The surface this nanobody covers on HigB, a bacterial mRNA interferase, is mostly helical. A leucine and a phenylalanine form a greasy patch, with charged side chains around it and a loop alongside.

The target sequence: MRIVTHKRIQEFVKKHADAELPLRFRYSTTSKKEWNSLNDIKKDFNSVDYVGNHRFVFSIKGNNYRLIAIISFNAKKVYIRFIGTHAEYDEIQDIQNI

The starting nanobody: QWQLVESGGGLVQAGGSLRLSCTASGFSITRALMGWYRQTAGNEREWVAFIDPEGDTIYADSVKGRFTISRDNAKNTVYLQMNSLKPEDTAVYYCAAATRYGGRDNDYWGQGTPVTVSS

Structure prediction before any mutation:
Amino acid sequence: MRIVTHKRIQEFVKKHADAELPLRFRYSTTSKKEWNSLNDIKKDFNSVDYVGNHRFVFSIKGNNYRLIAIISFNAKKVYIRFIGTHAEYDEIQDIQNI
Amino acid sequence: QWQLVESGGGLVQAGGSLRLSCTASGFSITRALMGWYRQTAGNEREWVAFIDPEGDTIYADSVKGRFTISRDNAKNTVYLQMNSLKPEDTAVYYCAAATRYGGRDNDYWGQGTPVTVSS
């Protein structure tokens, strides 16, 4: 998969240095994979949830952080839309359009 | 018990070289993202270099061309070769690993090894 919005990871890590290592690992893993379905994602990251409108939610570093990505299986692309604390994630309105 | 043990830190003159080593116990580095961080007094810990399980590397701009990360999976060890050292490279250097084990993300950190580069 190609991660199109990698800059969001860099910005988040400046505020949350403890997220850098787990996000680096996930970036490396995702860059080496070709996902065709949610089941393919779950083989690599079993805590992923589909929340509609092509959006997938990942738990990072246990319950500390949430990442929302738009994933295009046809284009083999990942668009990072949100990275935040669990509390910031819980405040999201209209998650299907974030 | 998992552990990362760093060695090779010390005092060196500017323009000199040091080689840092980090040996893992309790887990294999073969499937791990391995990295080096450093921390200067009064600042946040910053990344220096990473090496993935396939051997692909990435470096911070401040160390490109001077530092080389490598891995020896048979020795369960990662290295940081530091050449052309500058006083601004003075820091405590930390080894780090990211893995998946038991279906979970796992982060491991070493104790740190101090490096001082004198003018």

Residues are numbered sequentially along each chain, not by an antibody scheme. Every structure and every shift in binding described here comes from computation, with no experiment to confirm it.

At the start, the nanobody's Leu33, Phe50, Ala96, Ala98, Asp107 and Trp109 cover HigB's Leu21, Arg24 and Phe25. Three acidic residues in CDR2 pair with target Lys32, and framework Tyr37 hydrogen-bonds to target Glu20. Each variant is built on the running best and compared with it, and all swaps are in the nanobody.

With Arg100Tyr, predicted affinity rises sharply. The arginine in CDR3 lies against target Phe25 and Phe45 and hydrogen-bonds to the Asp44 backbone, but sits close to another positive charge, HigB's Arg26. Tyrosine rests against all four and hydrogen-bonds to target Asn46 and the backbone of Asn46 and Ser47. The nanobody's Gly103 backbone also gains a bond to that serine. Relief of repulsion and a better fit to the loop probably both contribute. This becomes the running best.

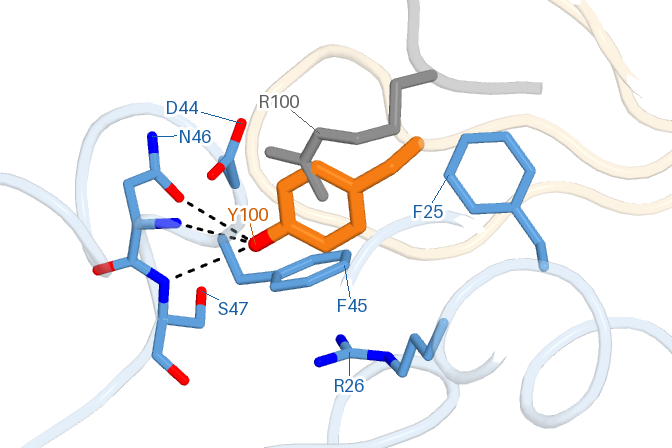
Arg100Tyr, with the old side chain in gray, the new one in orange, and target Phe25, Arg26, Asp44, Phe45, Asn46 and Ser47 in blue. Throughout, dashed lines are the polar contacts of just the one model drawn; only those that persist from model to model count as bonds in the text.

Ala98Gly + Thr99Tyr + Gly103Asn is predicted to be neutral. Within CDR3, Gly98 loosens contact with target Leu21 and Phe25, while Tyr99 settles against Phe25. Asn103 meets target Asn46 and hydrogen-bonds to Ser47, but the nanobody's Tyr100 loses a bond to Asn46. Gains and losses may cancel, and the swaps are not kept.

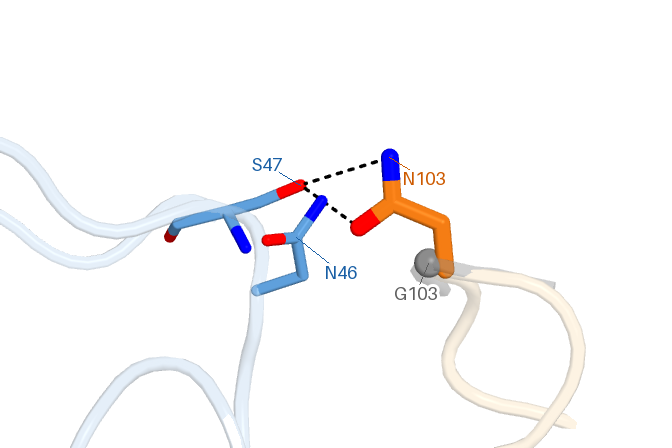
Gly103Asn beside target Asn46 and Ser47.

Predicted affinity falls steeply with Leu33Asp. This CDR1 leucine lies against HigB's Arg24 and Phe25, and with aspartate the nanobody cannot be placed reliably. An acid might seem a good partner for arginine, but the position apparently needs nonpolar bulk, and burying a charge beside an aromatic ring is costly. Leucine stays.

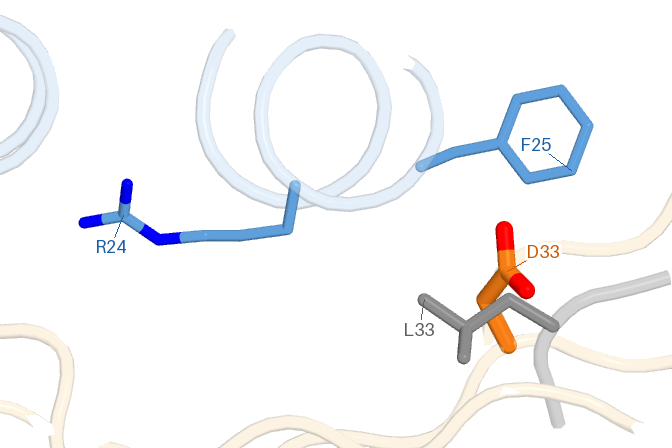
Leu33Asp with target Arg24 and Phe25.

Glu54Gln leaves predicted affinity about the same. The CDR2 glutamate only grazes target Lys32 in the running best, whereas glutamine leans on it and forms a hydrogen bond. Closer contact may simply offset the lost charge attraction, and the running best is unchanged.

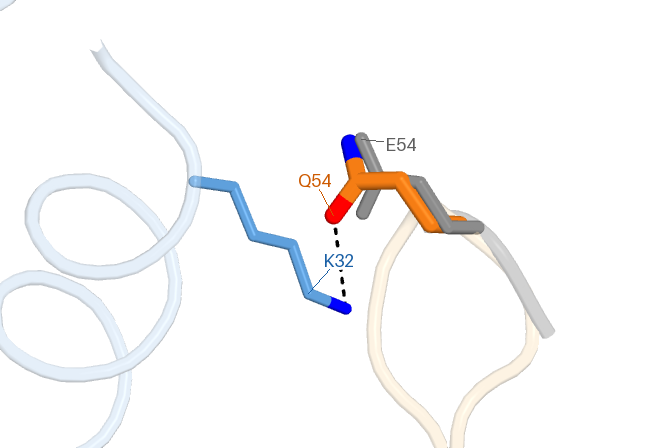
Glu54Gln next to target Lys32.

The modelled interface improves with Pro53Met + Thr99Leu + Asp107Val. Pro53 in CDR2 has no consistent partner, but methionine reaches target Phe25, Ser28 and Thr29. In CDR3, Val107 keeps the aspartate's contact with target Leu21 and adds Pro22, while Leu99, like the threonine, only brushes Phe25. The nanobody's Ala98 loses its packing against that ring. Wider nonpolar coverage of the helix is a plausible explanation, though no single swap can take the credit. All three are carried forward.

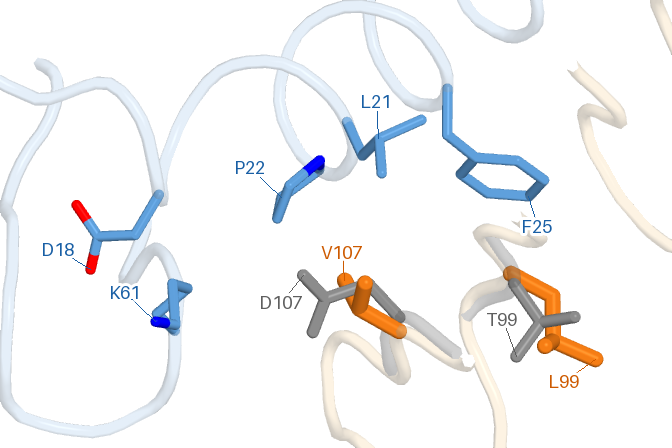
Asp107Val and Thr99Leu with target Asp18, Leu21, Pro22, Phe25 and Lys61.

Leu33Asp + Phe50Gln + Val107Ala is predicted to be strongly deleterious, and no dependable complex emerges. The original side chains together cover HigB's Leu21, Pro22, Arg24 and Phe25, and each replacement is smaller or more polar. Leu33Asp causes a large drop alone, so the cost of the other two is unknown. None is kept.

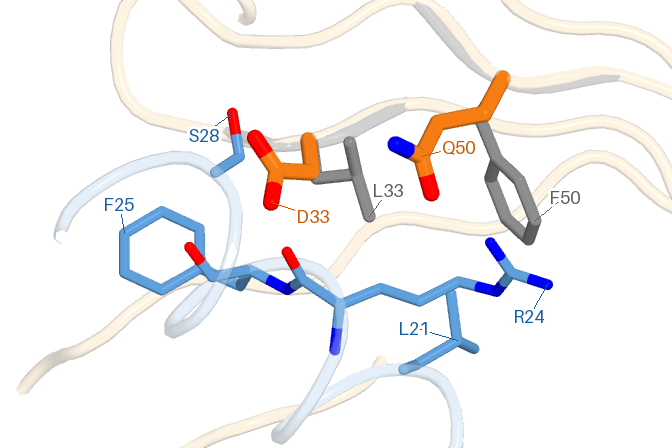
Leu33Asp and Phe50Gln, laid onto the earlier design's pose, near target Leu21, Arg24, Phe25 and Ser28.

With Arg31Tyr + Ala96Met + Tyr100Glu, the modelled interaction gets much weaker. The nanobody adopts a different pose, in which Glu100 touches target Thr5 in place of the tyrosine's network around the loop. Its Arg31 and Ala96 respectively skim target Phe25 and press on Leu21, but their replacements find no steady contact. Losing Tyr100 is a likely cause, although the other swaps may share the blame. The running best stands.

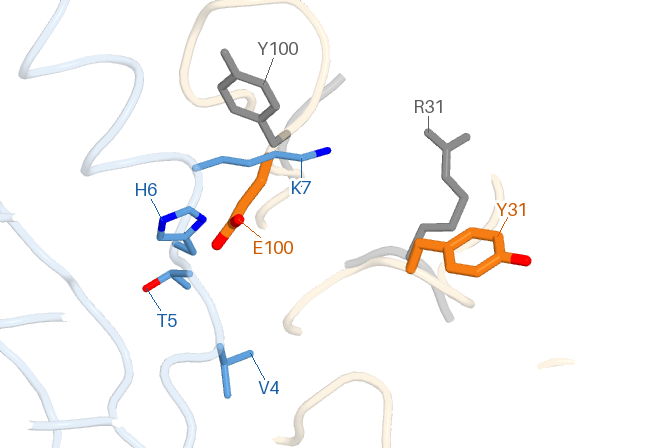
Tyr100Glu and Arg31Tyr, with the old binder laid onto the new pose, near target Val4, Thr5, His6 and Lys7.

Predicted affinity is far lower for Tyr100Arg + Asp105Ser + Val107Leu, which is set aside. In the running best, CDR3's Asp105 forms a salt bridge with target Arg26, touches Pro22 and Lys61, and hydrogen-bonds to the Lys61 backbone. The variant's placement is uncertain, but restoring a positive charge near HigB's Arg26 while removing its acidic partner looks unfavorable. The effect of Leu107 cannot be separated out.

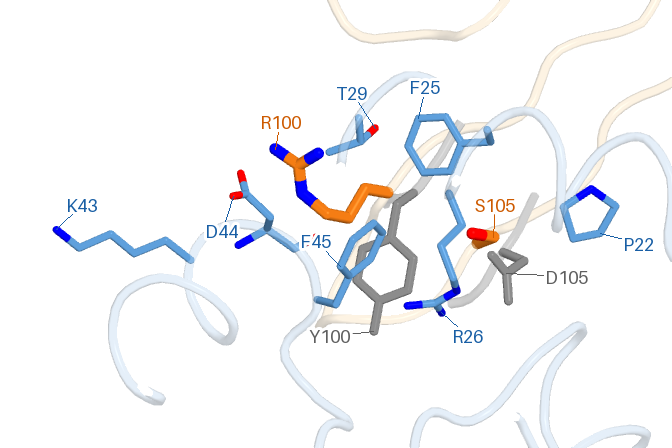
Tyr100Arg and Asp105Ser among target residues including Pro22, Phe25, Arg26, Asp44 and Phe45.

Asp52Phe + Ala98Arg + Val107Ile makes the modelled interface deteriorate badly, leaving no trustworthy pose. Asp52 in CDR2 hydrogen-bonds to target Ser28 and pairs with Lys32, neither of which phenylalanine can do. Arginine at 98 would also bring a long, charged chain to where alanine meets target Leu21. Either could outweigh the mild change at 107, and all three are dropped.

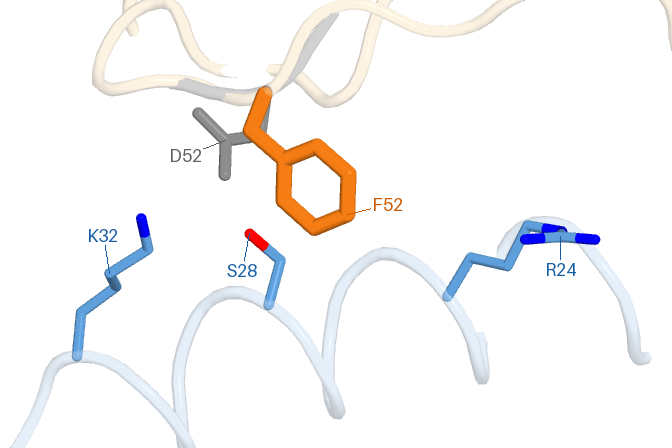
Asp52Phe, laid onto the earlier design's pose, beside target Arg24, Ser28 and Lys32.

For Asp56Trp + Ala98Trp + Leu99Trp, predicted affinity falls a long way. The nanobody gives up Asp56's salt bridge to target Lys32 and must fit two large rings into CDR3 near HigB's Leu21 and Phe25. Crowding, especially at 98, is a reasonable guess, but there is no reliable structure to check it against. The variant is discarded.

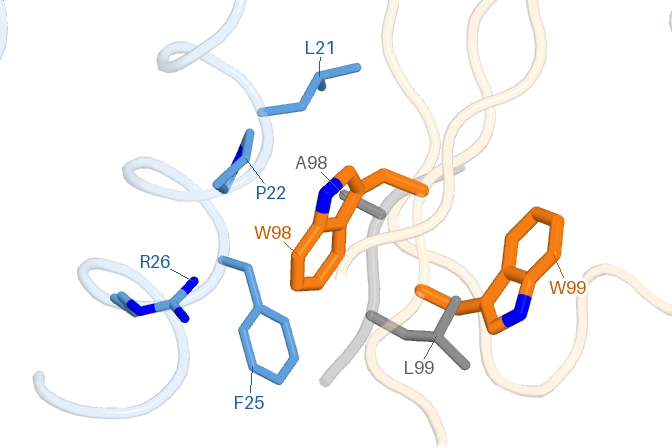
Ala98Trp and Leu99Trp with target Leu21, Pro22, Phe25 and Arg26.

Glu54Ala is predicted to be neutral. In the current running best, Glu54 does form a salt bridge with target Lys32. Alanine still touches the lysine but loses the charge pair, and the nanobody's Asp52 loses its hydrogen bond to target Ser28. The charge at 54 seems dispensable, perhaps because Asp52 and Asp56 already serve that lysine. The running best stays as it is.

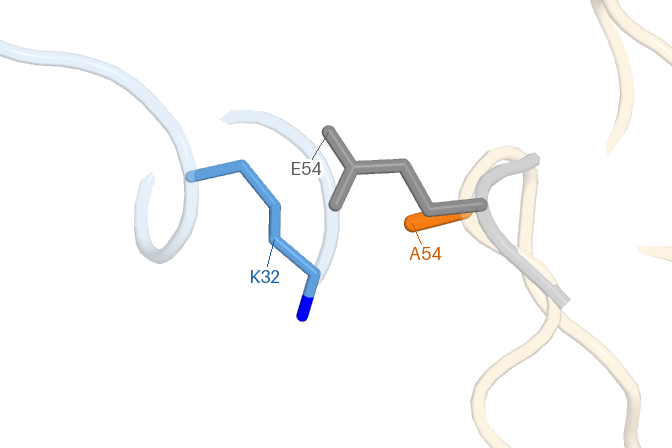
Glu54Ala beside target Lys32.

The modelled interaction gets far weaker with Asp52Tyr + Leu99Tyr + Asp105Trp, and the nanobody has no well-defined position. Aromatic rings replace the acids that pair with HigB's Lys32 and Arg26. Since tyrosine at 99 appears in an earlier neutral variant, the two aspartate swaps are the likelier culprits. Nothing is carried forward.

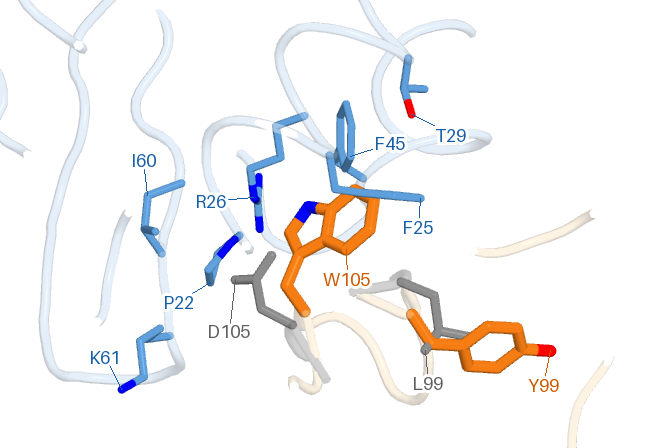
Asp105Trp and Leu99Tyr, laid onto the earlier design's pose, near target residues including Pro22, Phe25, Arg26 and Lys61.

Met34Phe + Glu54Ala + Ala98Gly is predicted to be beneficial. The contacts do not explain why. Position 34 in CDR1 has no steady target contact before or after, Ala54 gives up the salt bridge to target Lys32, Gly98 only skims target Leu21 and Phe25, and the nanobody's Ala96 stops packing against Leu21. Phe34 and Gly98 might help the loops settle, but that is conjecture. The trio becomes the running best.

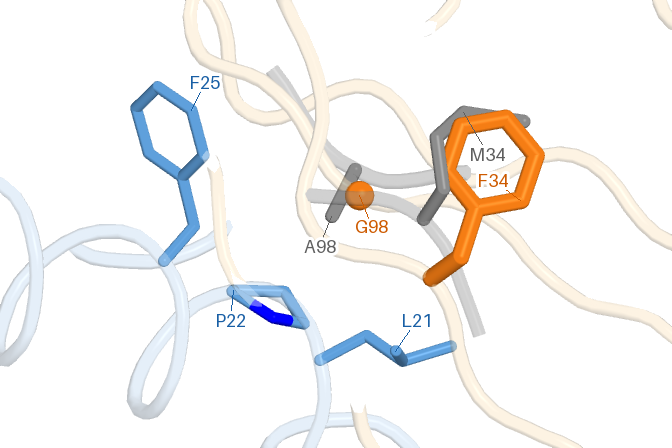
Ala98Gly and Met34Phe with target Leu21, Pro22 and Phe25.

With Phe50Asp + Asp52Asn + Leu99Asp, predicted affinity is much lower. In the running best, Phe50 spans target Glu20, Leu21 and Arg24, and Leu99 now rests against Phe25. No credible pose results, but the swaps would put acids against nonpolar surface, one of them near HigB's acidic Glu20, and remove a charge that pairs with its Lys32. They are not adopted.

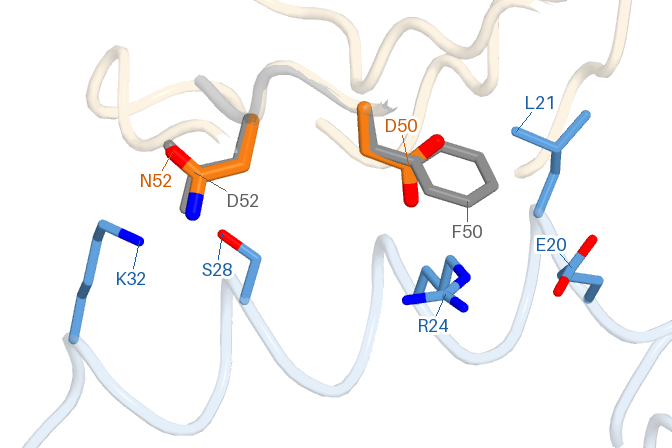
Phe50Asp and Asp52Asn, laid onto the earlier design's pose, with target Glu20, Leu21, Arg24, Ser28 and Lys32.

Phe50Met + Asp52Gln + Leu99Trp is predicted to be highly deleterious. Met50 retains target Arg24 but loses Glu20 and Leu21. Gln52 keeps the hydrogen bond to target Ser28 without the salt bridge to Lys32, and Trp99 still meets Phe25. Nearby, the nanobody's Met53 lets go of target Ser28 and Thr29, and its Ala54 of Lys32. This suggests that CDR2 loosens from the helix, and the running best is retained.

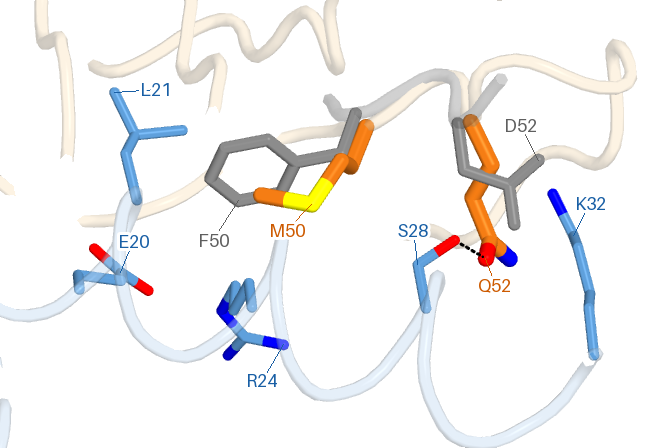
Phe50Met and Asp52Gln with target Glu20, Leu21, Arg24, Ser28 and Lys32.

The modelled interface deteriorates severely with Ala97Glu. This alanine at the base of CDR3 makes only glancing contact with target Leu21, so lost contacts hardly account for the result, and the variant cannot be positioned with confidence. A larger, charged side chain may disturb the nanobody's own packing. Alanine stays.

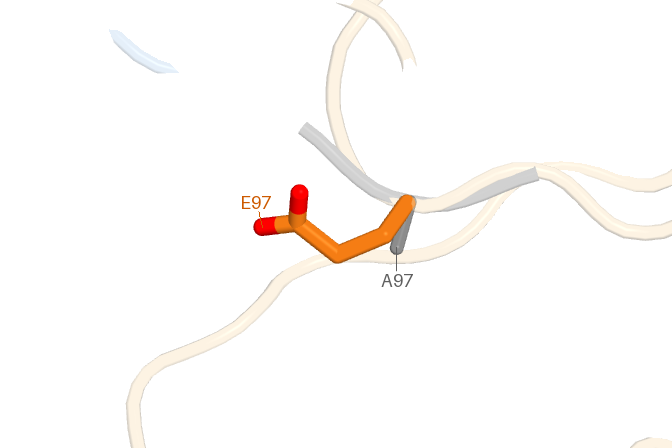
Ala97Glu, laid onto the earlier design's pose, with no target residue close enough to be drawn.

Predicted affinity holds steady with Leu99Ile. Both isomers lie against target Phe25, which seems indifferent to where this side chain branches. Leucine is kept.

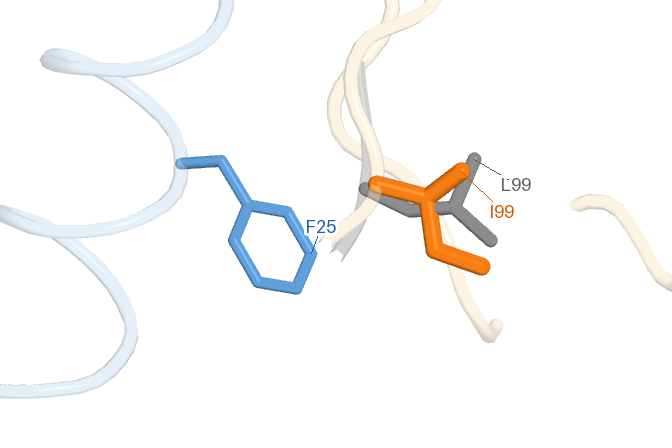
Leu99Ile beside target Phe25.

The best design overall carries Met34Phe + Pro53Met + Glu54Ala + Ala98Gly + Thr99Leu + Arg100Tyr + Asp107Val. Its predicted affinity is far higher than that of the starting nanobody, and its interface is modelled with confidence.

Its sequence: QWQLVESGGGLVQAGGSLRLSCTASGFSITRALFGWYRQTAGNEREWVAFIDMAGDTIYADSVKGRFTISRDNAKNTVYLQMNSLKPEDTAVYYCAAGLYYGGRDNVYWGQGTPVTVSS

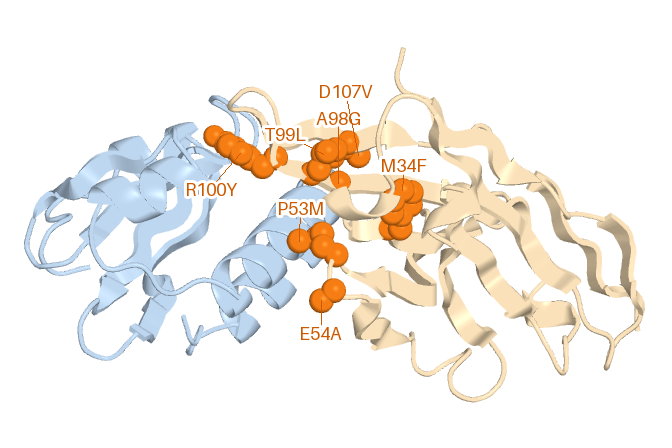
The whole final complex, with HigB in pale blue, the nanobody in pale orange and the side chains that differ from the start as orange spheres.

Against this face of HigB, the predictions favor a nonpolar center with well-placed polar partners around it. The clearest single-swap lessons are tyrosine over arginine at nanobody position 100, reaching from target Phe25 and Arg26 to the neighboring loop, and leucine over aspartate at 33. The nanobody's Phe50, Met53, Leu99, Val107 and Trp109 complete the cover over target Leu21, Pro22 and Phe25, and its Tyr37 bonds to target Glu20. Its Asp52 and Asp105 answer HigB's Lys32 and Arg26. Support for these other positions comes mostly from grouped swaps or from contacts alone.

The predictions leave some freedom at nanobody position 54, which accepts glutamate, glutamine or alanine, and at 99, where isoleucine does as well as leucine. They favor keeping positions 96 to 98 small, and they argue against putting charge on the greasy patch, replacing the rings at 50 and 100, or giving up the acids at 52 and 105.